Shaping a nanobody against a phage protein

The starting design is a 118-residue nanobody that sits against its target, a phage protein, using all three CDR loops and part of its framework.

Target sequence: MSKLSRTKGAAYERKVAGMLTEATGIIWRRRVRNHDGDSDVVCDDAALAHISIECKHANTLCLPAWWRQAQEQAGTGVPVLIYRQTGARGESVMIDAHHANASHWPVAGRHTIIMGWDTAMQWLREKIPSKITGPGYI

Starting sequence: QVQLQESGGGLVQPGGSLRLSCAASGSTSGIKLMGWYRQVPGKERELVATILLGGGVYFADSARGRFTISRGNAKNTVYLQMNNLKPEDTAVYYCWSFSRRSGYELTWGQGTQVTVSS

The two are predicted to dock like this:
Amino acid sequence: MSKLSRTKGAAYERKVAGMLTEATGIIWRRRVRNHDGDSDVVCDDAALAHISIECKHANTLCLPAWWRQAQEQAGTGVPVLIYRQTGARGESVMIDAHHANASHWPVAGRHTIIMGWDTAMQWLREKIPSKITGPGYI
Amino acid sequence: QVQLQESGGGLVQPGGSLRLSCAASGSTSGIKLMGWYRQVPGKERELVATILLGGGVYFADSARGRFTISRGNAKNTVYLQMNNLKPEDTAVYYCWSFSRRSGYELTWGQGTQVTVSS
């Protein structure tokens, strides 16, 4: 694991924390930790502490391995994999389909969905106890 | 860098009102959000309200219906109008701002005390 590779990962975590903060109006920050298995980005609001963010930015996608890591990191929480392939126009977000719609997918751990950033942020804002209002939200 | 200055705190009776102000100075052009957190000693801090400088607001449930957040004419000042204040609103209120300059810049004010007591 090179110093440049770790620095690139930290820079991406800061970017994602900023994107989440702007999208939700709640502070998200890069985790200060000594272990790679912990969530990369954390929310300051305890009501969203169960949301476990895993971030990946790479030339080559490794979605099965990344999703498995996100699930293991989340434990009993809600795994959210945010990723960007080099050259892509934007971020993609993978979640368990159960967390998108438990009525259609009543069993967690069986199906995933991938959303674009704007769609994922609409889903995430609906998890917040208080609504954000403004252009593009309603 | 951004500097934030809060004002408007103080002592008020239950049912009263206060208006907090937060003025941003310095490198303010990149600010995307401004808002307020509050903290009671010995407890976790709590988001109160956020205003998106592109438009829109967010309130914690505890503030909804009683508090209003707004921007000043120069867009570098935000106000928190607090009405029908209750003893549980007693806390230090911190202004904060968020900028996407360099990807992530979070700035906090030094806080202003609000005390609601009979």

Every structure and outcome here comes from computation, and none has been confirmed by experiment. Numbering is sequential along each chain, with no antibody scheme, and residues belong to the binder unless marked as the target's.

Y37, W96, L106 and W108 gather around target I27. CDR2 touches target G25 and follows the target's loop from I128 to Y137. CDR3 lies against a helix, with F98 and Y104 on target G18 and R100 in a salt bridge with target E22. This design is the first running best.

Does swapping R to D at position 100 and S to E at position 102 cost us any binding?

Prediction: Yes, a great deal is lost. D100 gives up the salt bridge to target E22, E102 finds no steady partner, and Y104 lets go of target A17 and W28. Added negative charge near a target glutamate may be unfavorable, though neither swap is tested alone.

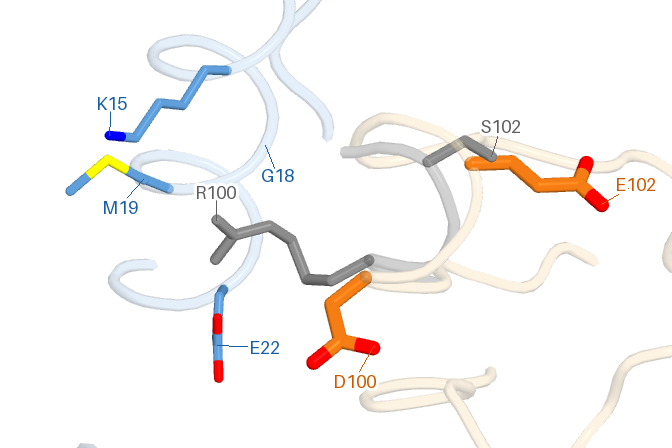
R to D at position 100 and S to E at position 102, with old side chains gray, new ones orange, and target K15, G18, M19 and E22 blue. These views use one predicted model apiece and draw its polar contacts as dashes; the text follows the consensus of the predictions, so the two can differ.

Would V to T at position 57 and Y to L at position 58 strengthen the binder's grip?

Prediction: Yes, binding strengthens. Position 57 keeps its backbone hydrogen bond with target T133. Where Y58 touches target I128 and I132, L58 meets target G25, I26, S130, K131 and I132. Leucine seems to fit between the two target loops, although threonine may contribute too. Both swaps enter the running best.

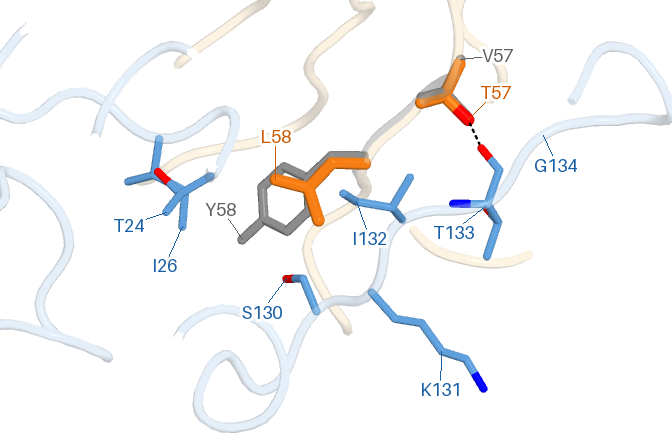
V to T at position 57 and Y to L at position 58, near target I26, S130, I132 and T133.

Judge the design with S to D at position 102: does binding drop?

Prediction: No, it holds steady. Serine and aspartate both hydrogen-bond to target R14 through their own backbone, which may be why the side chain matters little. The running best keeps serine.

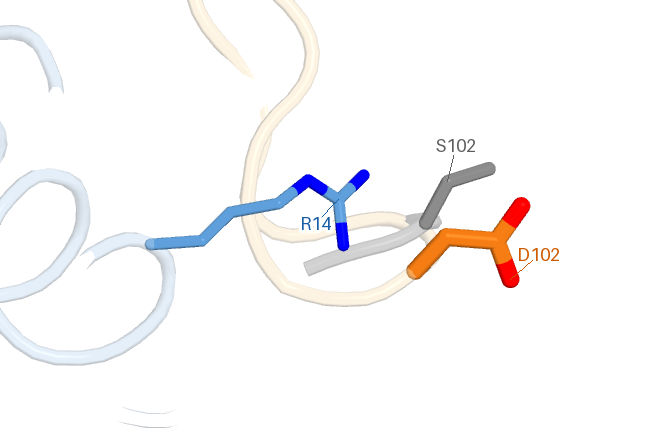
S to D at position 102, beside target R14.

Do K to A at position 32 and L to R at position 58 cost us anything in binding?

Prediction: Yes, binding falls sharply. A32 still touches target E22, but without lysine's complementary charge. R58 hydrogen-bonds to the backbone of target S130, yet loses target G25 and K131 and places a charge among isoleucines. Either change could be responsible, and neither is kept.

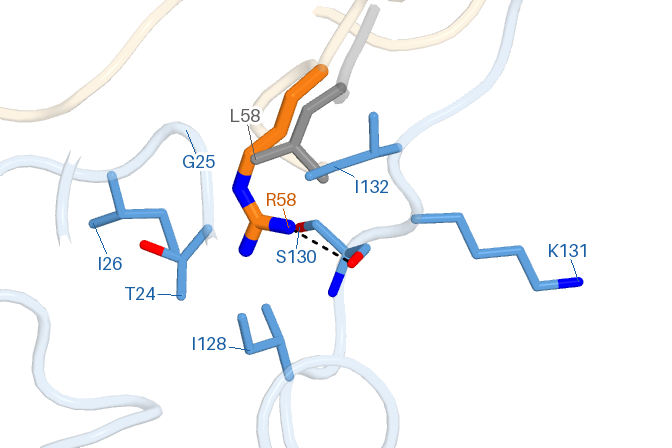
L to R at position 58, with target I26, I128, S130 and I132.

Would F to Y at position 59 tighten the hold on the target?

Prediction: No, binding stays roughly where it was. The backbone of F59 hydrogen-bonds to target S130, whereas Y59 only grazes target S130 and K131. That bond appears dispensable, and the hydroxyl brings no evident benefit, so phenylalanine stays.

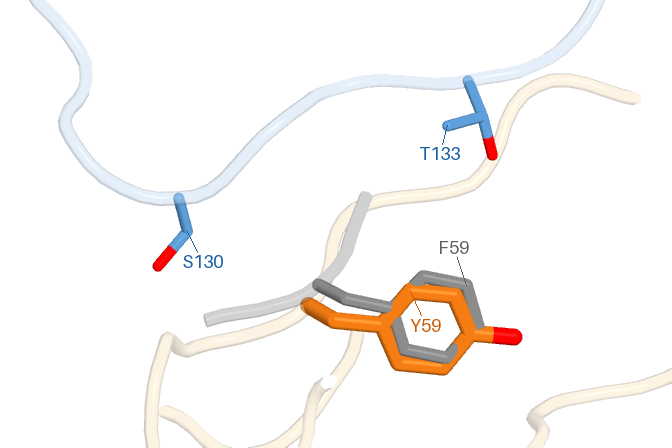
F to Y at position 59, near target S130 and T133.

Judge the swap of L to F at position 58: does binding drop?

Prediction: Yes, it drops. F58 keeps target G25 but trades target I26, S130, K131 and I132 for target T24 and Y137. Both side chains are hydrophobic, so shape is the likely difference: this ring settles away from most of leucine's partners. Leucine is retained.

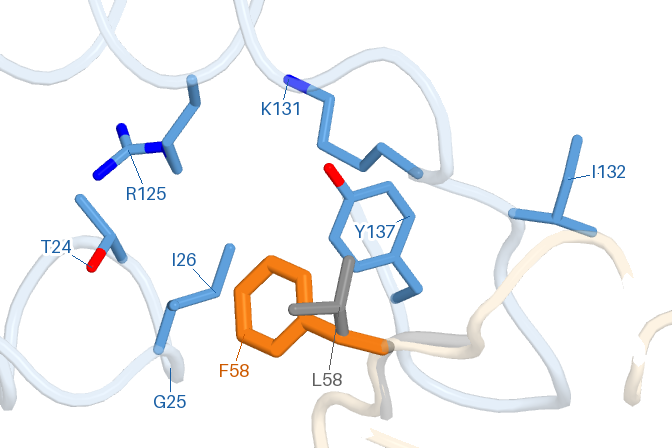
L to F at position 58, with target T24, G25, I26, I132 and Y137.

Does Y to K at position 104 cost us any binding?

Prediction: Yes, binding weakens. Y104 lies against target R14, A17, G18, W28 and R29, with hydrogen bonds to target R14 and W28. Lysine makes no lasting contact, probably because it lacks the broad ring and brings positive charge toward target arginines. Tyrosine stays.

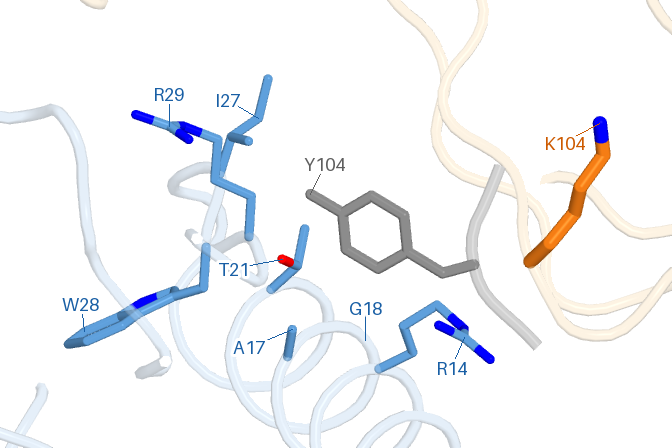
Y to K at position 104, among target R14, A17, G18, W28 and R29.

Would T to S at position 50 and Y to R at position 104 strengthen the grip?

Prediction: No, they weaken it greatly. In the running best, T50 touches target G25 and hydrogen-bonds to its backbone, while Y104 covers the helix. The new design cannot be placed reliably on the target, so its contacts offer no explanation. Losing the ring plausibly hurts, as with lysine, but serine's share is unknown. Both swaps are dropped.

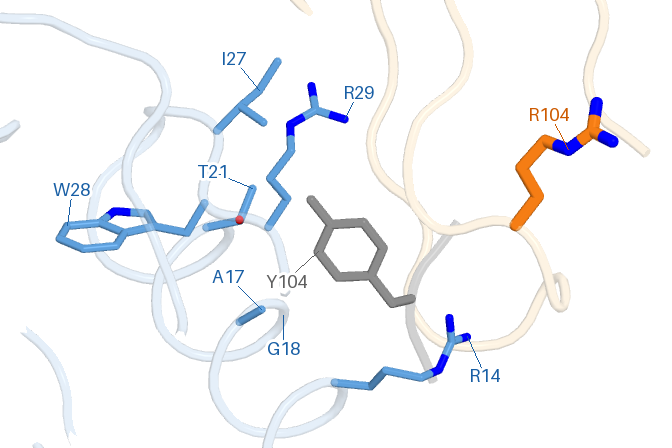
Y to R at position 104, overlaid on the earlier design's pose, with target R14, G18, W28 and R29.

Judge L to Y at position 58 together with F to L at position 98: does binding drop?

Prediction: No, it is about level. Y58 gains target I128 but loses target G25 and K131, and L98 touches target T21 and E22 where phenylalanine touches target G18 and T21. R100 loses its salt bridge as Y104 gains a hydrogen bond to target E22. Gains and losses may cancel, and the running best is unchanged.

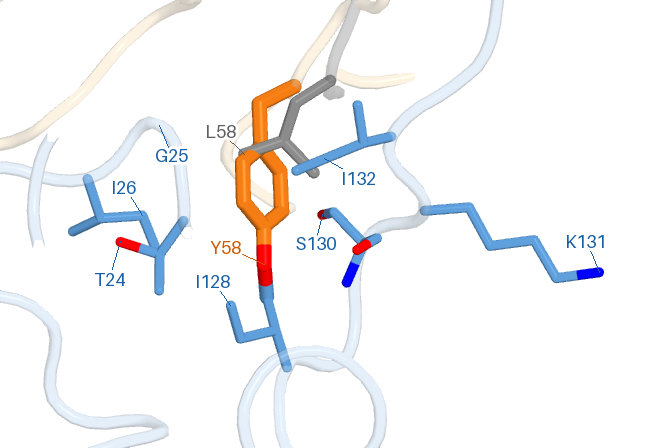
L to Y at position 58, with target I26, I128, S130 and I132.

Is there a binding cost to G to A at position 56 and F to V at position 98?

Prediction: Yes, a large one. A56 rests on target G136 and Y137, in a loop that glycine hardly reaches. V98 keeps only target T21, and Y104 loses its backbone hydrogen bond to target R14. Valine may be too short, or the CDR2 turn may need glycine's flexibility. Neither swap carries forward.

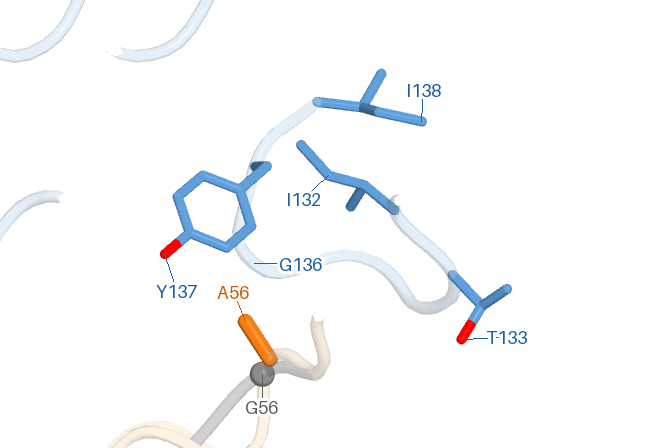
G to A at position 56, near target T133, G136 and Y137.

Would L to F at position 52 strengthen how the binder grips the target?

Prediction: Yes, the grip is stronger. Leucine only brushes target Y137, while phenylalanine reaches target T24, G25, I132 and G136. The larger ring appears to fill space between the end of the helix and the target's C-terminal loop. As the only swap, F52 earns the credit, and it joins the running best.

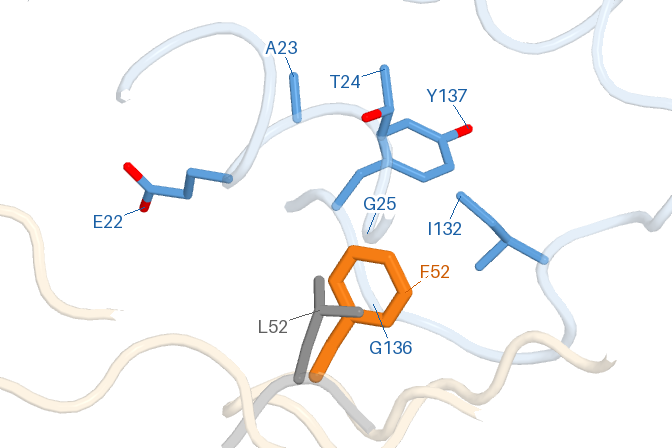
L to F at position 52, with target T24, G25, I132, G136 and Y137.

Judge L to I at position 33 with G to S at position 55: does binding drop?

Prediction: Yes, it declines. Position 33 moves from target T21 and G25 to target E22, and S55 loses glycine's faint contact with target P135. F52 also slips off target I132 and G136, suggesting that one or both swaps disturb the neighboring packing. Both are set aside.

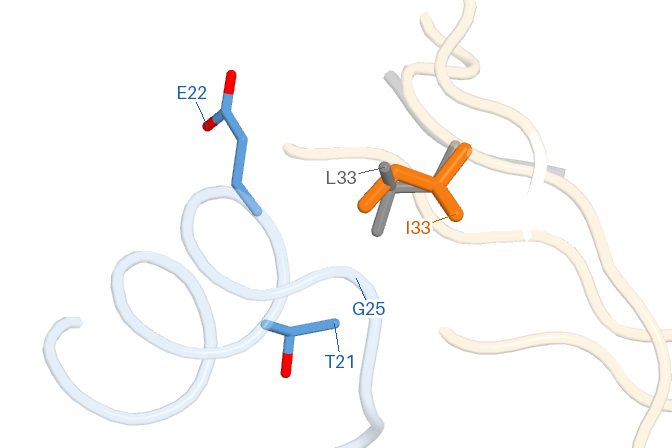
L to I at position 33, beside target T21, E22 and G25.

Do F to L at position 52 and R to T at position 100 cost us anything in binding?

Prediction: Yes, binding is reduced. L52 touches only target Y137, and T100 skims target E22 without arginine's salt bridge or its contacts with target G18 and M19. Undoing the helpful ring could account for the loss, leaving threonine's part uncertain. The running best stands.

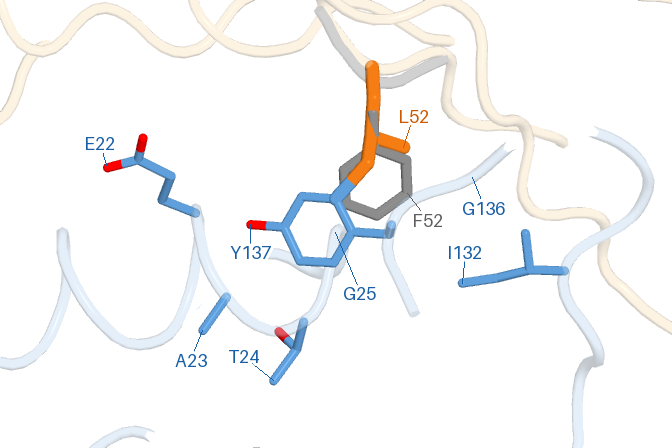
F to L at position 52, with target T24, G25, I132, G136 and Y137.

Would G to D at position 54 and R to P at position 100 improve the grip?

Prediction: No, they weaken it. Position 54 stays at the fringe of the target's C-terminal loop. P100 touches target E22 but cannot pair with its charge, and S102 loses its backbone hydrogen bond to target R14. Proline's rigidity may reshape CDR3, though replacing glycine could also hurt. Neither swap is adopted.

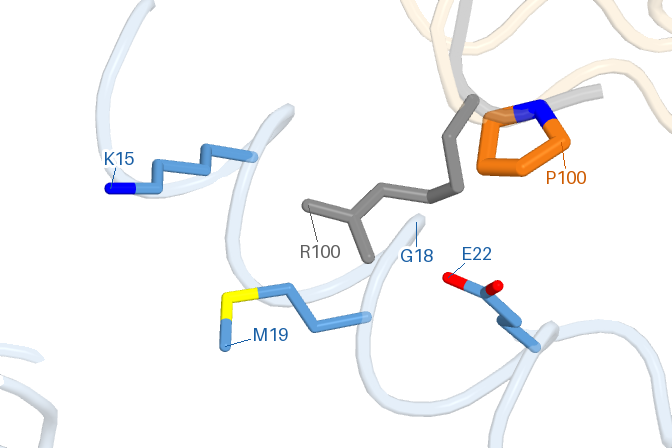
R to P at position 100, near target K15, G18, M19 and E22.

Judge G to N at position 56 with F to S at position 98: does binding drop?

Prediction: Yes, it falls. N56 lies along target I132 through P135 and target Y137, much more closely than glycine, but S98 abandons target G18, T21 and E22. Lost helix packing may outweigh the added contacts, or asparagine may itself strain the turn. The running best keeps G56 and F98.

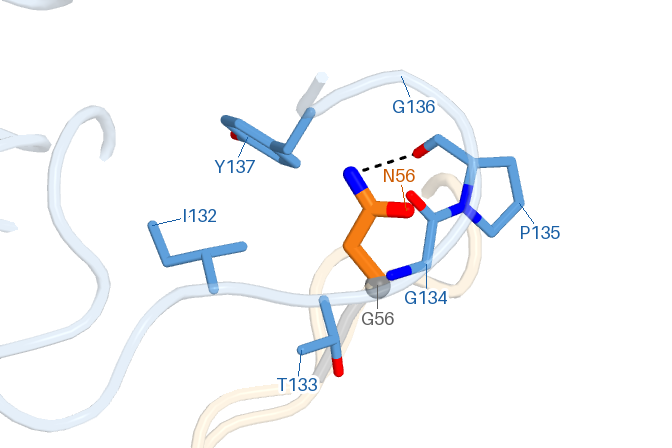
G to N at position 56, alongside target I132 through Y137.

Does binding pay a price for T to F at position 50 and F to Q at position 52?

Prediction: Yes, a heavy one. No dependable pose emerges, so the reasons are conjecture. Phenylalanine at 50 is bulky and has no hydroxyl for the backbone of target G25, while glutamine at 52 removes the ring spanning target G25 and I132. Both swaps are discarded.

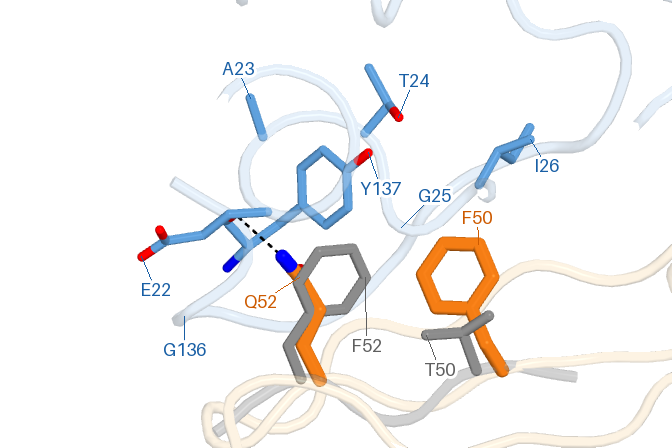
T to F at position 50 and F to Q at position 52, with target T24, G25, I26 and Y137.

Would F to M at position 59 strengthen binding?

Prediction: No, it stays about the same. Methionine preserves the backbone hydrogen bond to target S130, and F52 loses target G136 without evident cost. Together with the tyrosine result, this suggests a tolerant position. F59 remains.

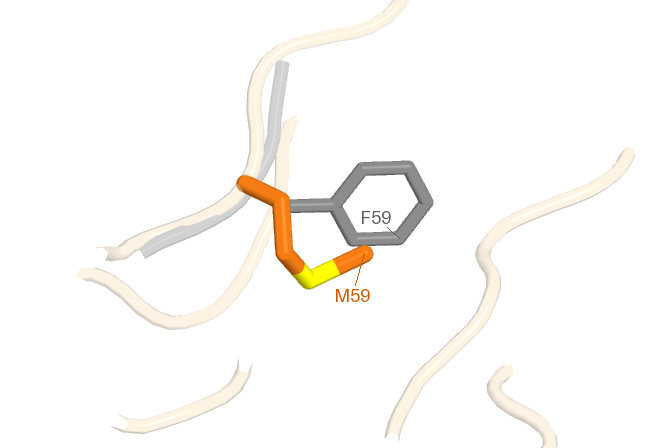
F to M at position 59, with no target residue near enough to be drawn.

Judge F to L at position 98 with G to E at position 103: does binding drop?

Prediction: No, it climbs. L98 keeps target T21 and E22 while releasing target G18, and W96 gains target T21 and G25. E103 has no steady contact, where glycine grazes target R14 and G18. Leucine may let W96 settle closer, or glutamate may be drawn toward the target's positive charges, but the contacts do not settle which matters. Both swaps enter the running best.

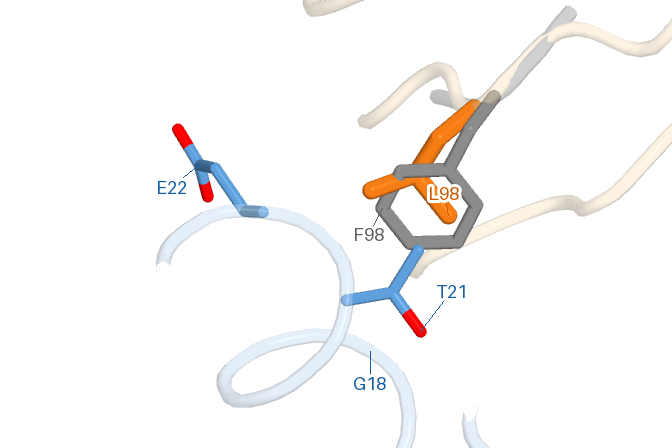
F to L at position 98, against target G18, T21 and E22.

This design is the best overall, with a confidently modelled interface and predicted binding far better than the start. It carries V to T at position 57, Y to L at position 58, L to F at position 52, F to L at position 98 and G to E at position 103.

Final sequence: QVQLQESGGGLVQPGGSLRLSCAASGSTSGIKLMGWYRQVPGKERELVATIFLGGGTLFADSARGRFTISRGNAKNTVYLQMNNLKPEDTAVYYCWSLSRRSEYELTWGQGTQVTVSS

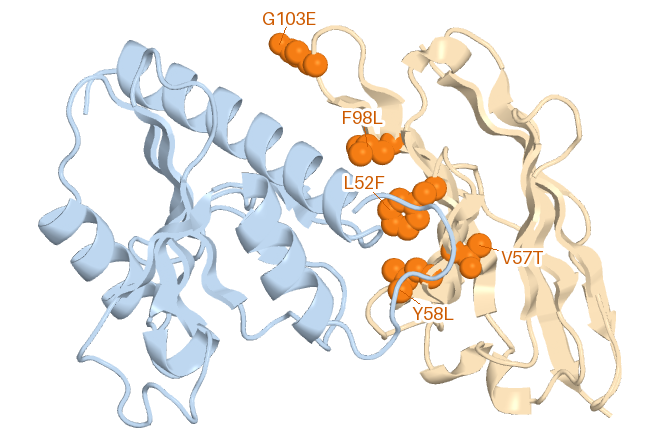
The whole final complex, with the target pale blue, the binder pale orange and side chains that differ from the start as orange spheres.

The predictions favor a binder that fills the space between the target's G25 region and its C-terminal loop with well-fitted hydrophobic side chains. Single swaps support phenylalanine over leucine at 52 but leucine over phenylalanine at 58, so added bulk helps only in the right place. Around them, T50 hydrogen-bonds to target G25, and the backbones of 57 and 59 hold target T133 and S130. Y37, W96, L106 and W108 surround target I27 in both the starting and final designs, though no swap tests them.

Along the helix, the predictions favor tyrosine at 104, which ends up on target G18, M19 and E22, and leucine or phenylalanine at 98. Every design replacing R100 fares worse, but each carries a second swap. In the final design R100 has no salt bridge and sits near the like charge of target K15, so that bridge appears optional. Positions 59 and 102 tolerate the single swaps tried.

The predictions argue against a positive side chain at 104. More tentatively, since these swaps come in pairs, they also disfavor arginine at 58, valine or serine at 98, and replacing T50 or the glycines at 54 to 56.